Client: The target is the bacterial toxin RelG: MAWTIKYSDTALKELKKLDKGAAREILDYLDKKIAVLDDPTTAGKGLSGKLATLWRYRVRDMRVICHIDKGEVTVLVLRVAHRSKVYDDEKQIADKAAEDVATFQKERQEENEKAEQEAGQQKTDQT

The starting nanobody, numbered sequentially, is: EVQLVESGGGVVQPGGSLRLSCVASRITDDLLFMAWYRQTPGNQRDWLATIHINGNPYYADSVKGRFTVSRDNAKNTVYLQMNSLRPEDTALYYCRDQIDDYWGQGTLVTVSS

In silico complex, binder last:
Amino acid sequence: MAWTIKYSDTALKELKKLDKGAAREILDYLDKKIAVLDDPTTAGKGLSGKLATLWRYRVRDMRVICHIDKGEVTVLVLRVAHRSKVYDDEKQIADKAAEDVATFQKERQEENEKAEQEAGQQKTDQT
Amino acid sequence: EVQLVESGGGVVQPGGSLRLSCVASRITDDLLFMAWYRQTPGNQRDWLATIHINGNPYYADSVKGRFTVSRDNAKNTVYLQMNSLRPEDTALYYCRDQIDDYWGQGTLVTVSS
């Protein structure tokens, strides 16, 4: 099973700020190792405390914080930062993560409903 | 600032194929994430596909299997190969630098019998 890797706006901006080589290593790790696993949680570690619903991967000195959505077969990257800074203000990180996850889930539901409507129209046209 | 220019749109019969191109200029570094969207009148732009700098692609379910995104980093160009086109694929197609939120002007694809 191949997983989709998606990125929140926060994670995209954090990737832009990284050295280009580090950004490429993170993309390769997620696309080539994590996305091809049957279960992405067989690598990395679950977080604790205020971040207990999230997952973390390590790529060199960088940390990648994710929401793993098994229902959408998607790994949503929420944060990408150096290990010394990735957990600054856990409450703020948890609150932002919850917002980004909710936005992702709403967008996925809207996309699924639209795809069902288009499939129904195509099926009608082909009959 | 980055400038994106789409091309390759046109009129095609159902079942046909088109290949769209998006050329990026005025860039200082390779673009990490390039995406294709489409828009019909009165609606939001719909995400179709994203391709990472490493060439790895991701697709919306509605186009998976019919559309293929690819990139040529030496030419700063991203492509969208569209096969088995349907009337509902008629739209204005945009490319986007997903990180810095730059958009092209769009290229029109019309699928009609």

Consultant: All structures and binding effects discussed here come from computer modelling rather than measurement.

Client: What does D29F do in the binder's CDR1?

Consultant: Predicted affinity is lower. D29 rests against the target's K20 and forms a salt bridge with it, which phenylalanine cannot do. That may explain the loss, though the variant has no reliable placement on the target.

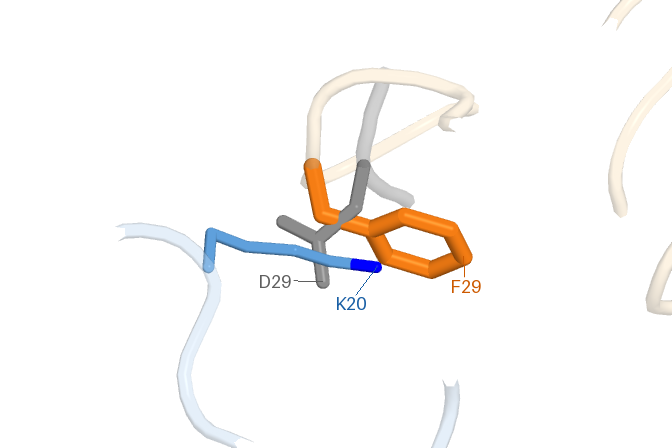
D29F near the target's K20, with the old side chain gray, the new one orange and the target blue. In every panel, a dashed line is a polar contact in that particular model; a bond that most other predictions lack is treated as absent in the text.

Client: And D29S together with Q98R in CDR3?

Consultant: The predicted effect is about neutral. Serine gives up the charge that pairs with the target's K20, while arginine replaces a glutamine that only grazes the target's L12. The swaps might offset each other, but the modelled complex is too uncertain to tell.

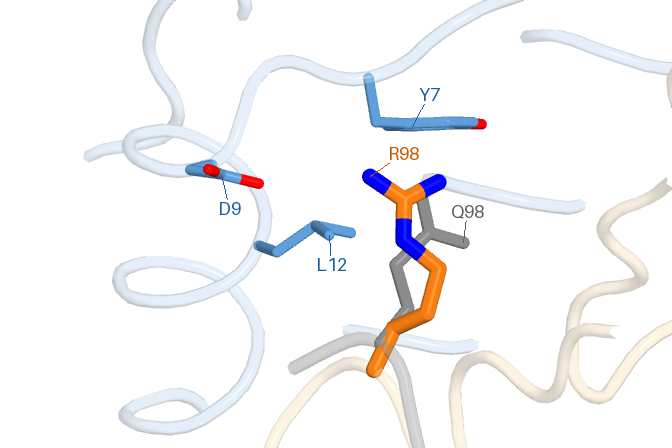
Q98R with the target's Y7, D9 and L12.

Client: What about Y58K in CDR2?

Consultant: This variant is predicted to bind worse. Y58 lies against the target's T4, I5 and D31 and hydrogen-bonds to D31. Lysine's position is unresolved, but a flexible chain probably substitutes poorly for that broad ring.

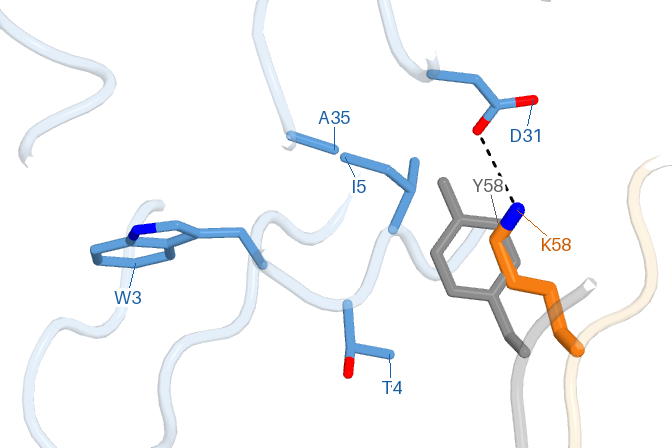
Y58K with the target's W3, T4, I5, D31 and A35.

Client: How does D30R in CDR1 fare?

Consultant: It brings a predicted loss. D30 hardly contacts the target's K20, and no dependable structure emerges for the variant. Arginine may be unwelcome near the target's positive K20 and R24.

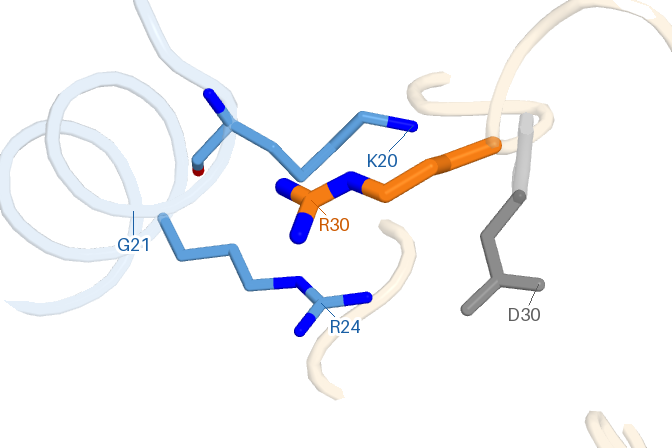
D30R overlaid on the parent's pose, with the target's K20, G21 and R24.

Client: And F33Y, in the same loop?

Consultant: The modelled interaction gets weaker. F33 sits against a hydrophobic patch formed by the target's Y7, L12, L15 and L27. Burying an extra hydroxyl there could be costly, although the new arrangement is uncertain.

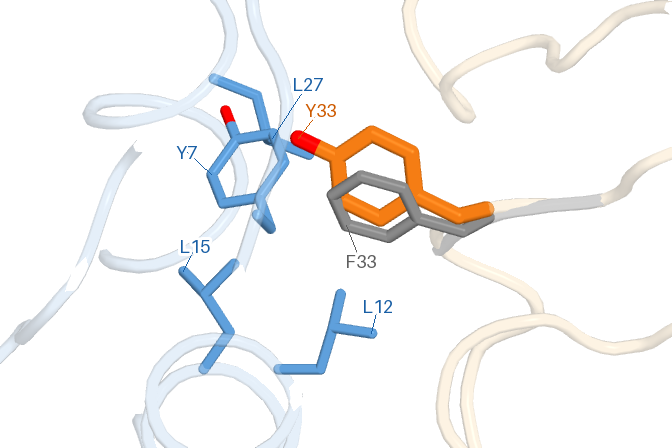
F33Y overlaid on the parent's pose, with the target's Y7, L12, L15 and L27.

Client: What happens with D29R plus D100E in CDR3?

Consultant: The predicted effect is negative. In the parent sequence, D29 and D100 form salt bridges with the target's K20 and K16, respectively. One swap reverses a charge and the other lengthens an acid. The reversal seems the likelier cause, but neither is tested alone and the pose is unreliable.

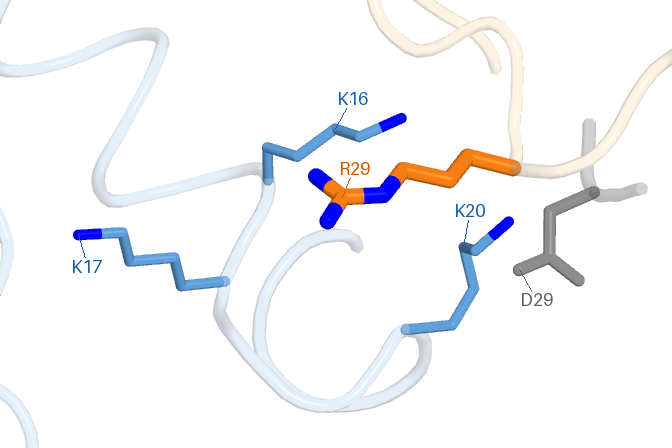
D29R overlaid on the parent's pose, with the target's K16, K17 and K20.

Client: What about L32A in CDR1?

Consultant: Predicted affinity falls. The binder's L32 nestles against A23 and L27 on a target helix. Alanine is presumably too short to cover them, though the model cannot place this variant with confidence.

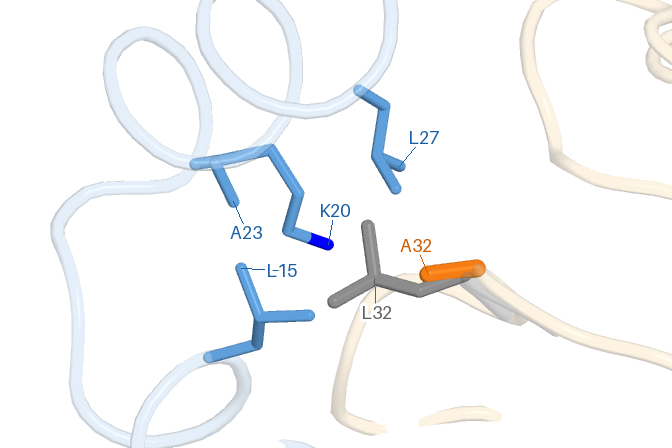
L32A overlaid on the parent's pose, with the target's L15, K20, A23 and L27.

Client: And F33M combined with I53W in CDR2?

Consultant: That gives a large predicted gain and becomes the parent sequence. I53 contacts only the target's R24, whereas W53 spreads across R24, L27 and D28 and hydrogen-bonds to R24's backbone. M33 keeps the target's Y7, L12 and L27 but releases L15.

Nearby, the binder's H52 gains contact with L27, I99 shifts from L12 to L15, and D100 stops packing against K16. Tryptophan's wider coverage of the helix is a plausible reason for the gain, but the swaps arrive together.

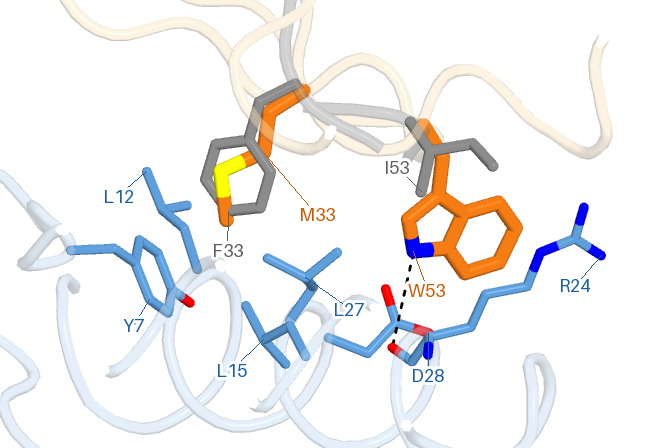
F33M and I53W with the target's Y7, L12, L15, R24, L27 and D28.

Client: What does Q98R alone do on this parent?

Consultant: Predicted affinity is higher, so this swap is carried forward too. Where glutamine merely brushes the target's L12, arginine forms a salt bridge with the target's D9. W53 also gains a hydrogen bond to D28, while the binder's D29 and M33 stop packing against K20 and L27, respectively. The new charge pair probably helps, and the earlier neutral result may reflect D29S or the different parent.

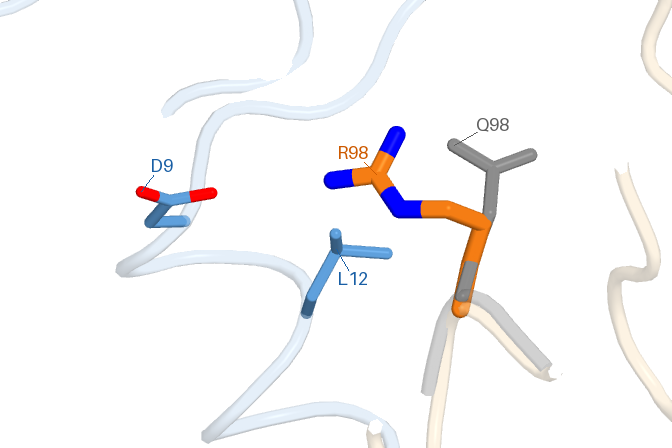
Q98R with the target's D9 and L12.

Client: How about H52D in CDR2?

Consultant: The modelled interaction gets much weaker. H52 touches the target's L27 and D31 and hydrogen-bonds to D31. No trustworthy pose results, but aspartate would likely set one negative charge against another.

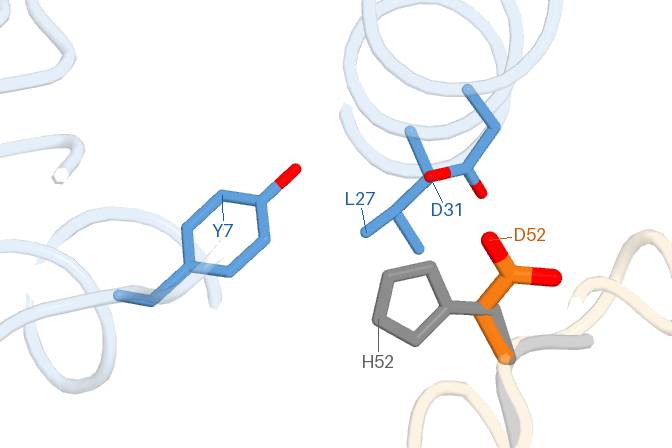
H52D overlaid on the parent's pose, with the target's Y7, L27 and D31.

Client: And N54D with Y58E, both in CDR2?

Consultant: This pair is predicted to bind far worse. N54 hydrogen-bonds to the target's D28 and D31, and Y58 also bonds to D31. Adding acids here probably causes repulsion, besides removing the ring. The structure is uncertain, and the swaps' shares cannot be separated.

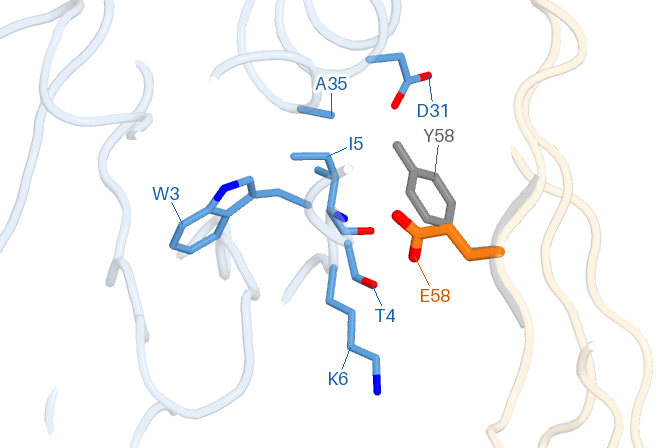
Y58E overlaid on the parent's pose, with the target's W3, T4, I5, K6, D31 and A35.

Client: What about P57A in that loop?

Consultant: Predicted affinity is essentially unchanged, and the parent sequence stays. Neither proline nor alanine makes lasting contact with the target, which fits the result.

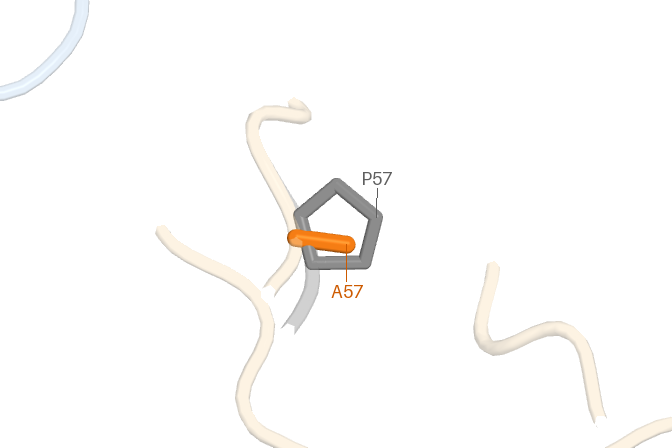
P57A, with no target residue close enough to draw.

Client: And N54D paired with Y58H?

Consultant: The predicted loss is large, again without a credible pose. Histidine keeps a ring, though a smaller one, at the position facing the target's T4 and I5. Both N54D variants fare badly, which suggests repulsion from the target's D28 and D31, but each also changes Y58.

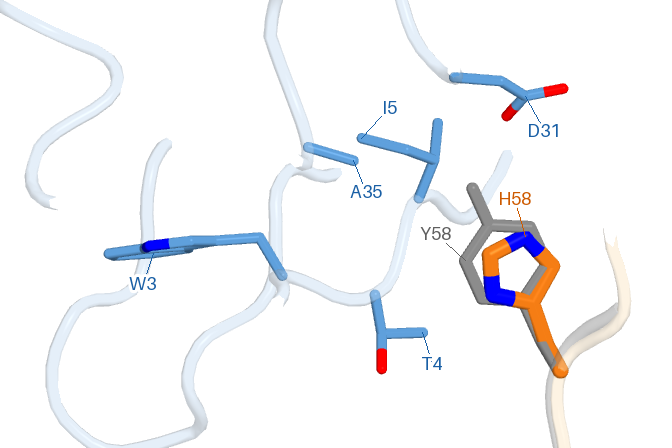
Y58H overlaid on the parent's pose, with the target's W3, T4, I5, D31 and A35.

Client: What comes of N56S with Y58F?

Consultant: The modelled interaction stays about level, so neither is adopted. F58 still covers the target's T4 and I5 but loses D31. S56 keeps asparagine's contact with D31 and adds a hydrogen bond to it. Tyrosine's hydroxyl thus looks dispensable, at least with serine alongside.

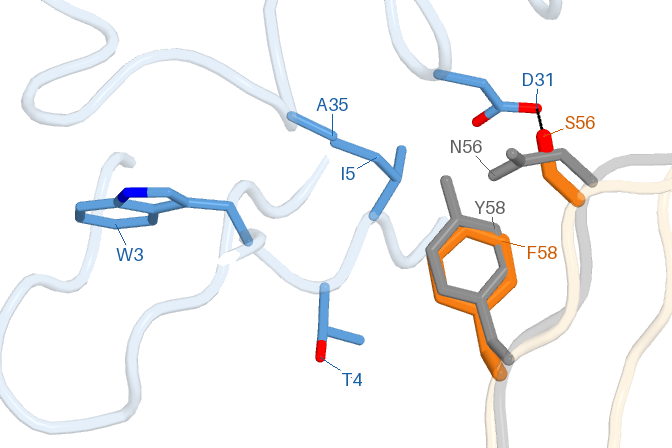
Y58F and N56S with the target's W3, T4, I5, D31 and A35.

Client: How does Y58V compare?

Consultant: Predicted affinity is lower. Valine reaches only the target's T4, giving up I5 and D31. The binder's N56 picks up a hydrogen bond to D31, yet that apparently cannot make up for the missing ring.

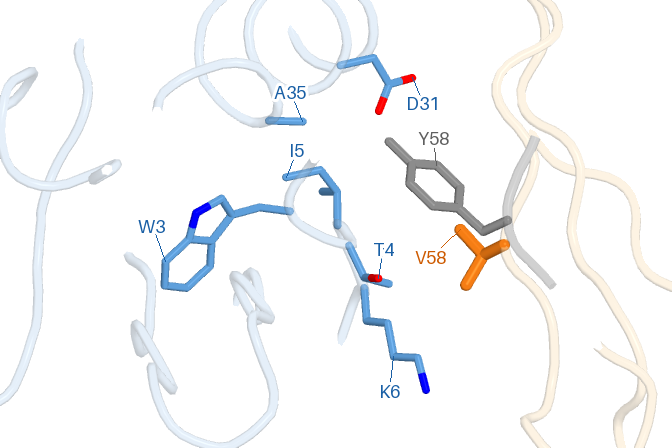
Y58V with the target's W3, T4, I5, K6, D31 and A35.

Client: And W53L together with Y58F?

Consultant: The predicted effect is strongly negative. L53 touches only the target's R24, losing L27, D28 and tryptophan's hydrogen bonds, while F58 retains T4 and I5 but not D31. The binder's N54 also loses its bonds to D28 and D31. New contacts from the binder's L32 to A23, M33 to L27 and N56 to D31 do not appear to compensate. Since Y58F is tolerated beside N56S, W53L is the likelier cause, though it is not isolated.

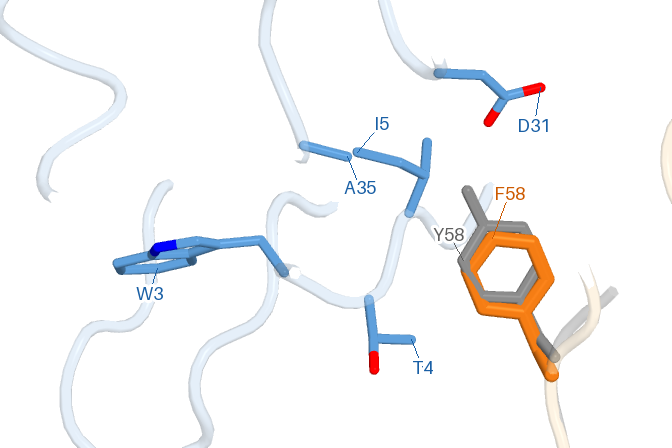
Y58F with the target's W3, T4, I5, D31 and A35.

Client: Which design comes out best overall?

Consultant: The one carrying F33M, I53W and Q98R, which has a confidently modelled interface and is predicted to bind far better than the start: EVQLVESGGGVVQPGGSLRLSCVASRITDDLLMMAWYRQTPGNQRDWLATIHWNGNPYYADSVKGRFTVSRDNAKNTVYLQMNSLRPEDTALYYCRDRIDDYWGQGTLVTVSS

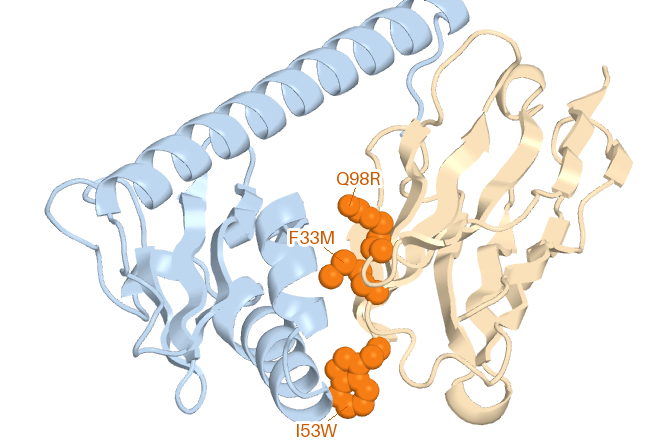
The final complex, with the target pale blue, the binder pale orange and the changed side chains as orange spheres.

Client: So what does this target want from a binder?

Consultant: The predictions favor hydrophobic side chains at binder positions 32 and 33, here leucine against the target's L27 and methionine against Y7 and L12. They favor tryptophan at 53, spanning the target's R24, L27 and D28, and tyrosine or perhaps phenylalanine at 58, over T4 and I5. The target's D28 and D31 suit hydrogen-bond donors such as H52 and N54, and its D9 suits arginine at 98.

The predictions also favor keeping the binder's D29 and D30, the latter pairing with the target's R24 in the final model. They argue against acids facing D28 and D31, positive charges near K20, a hydroxyl at 33, and smaller side chains at 32, 58 and probably 53.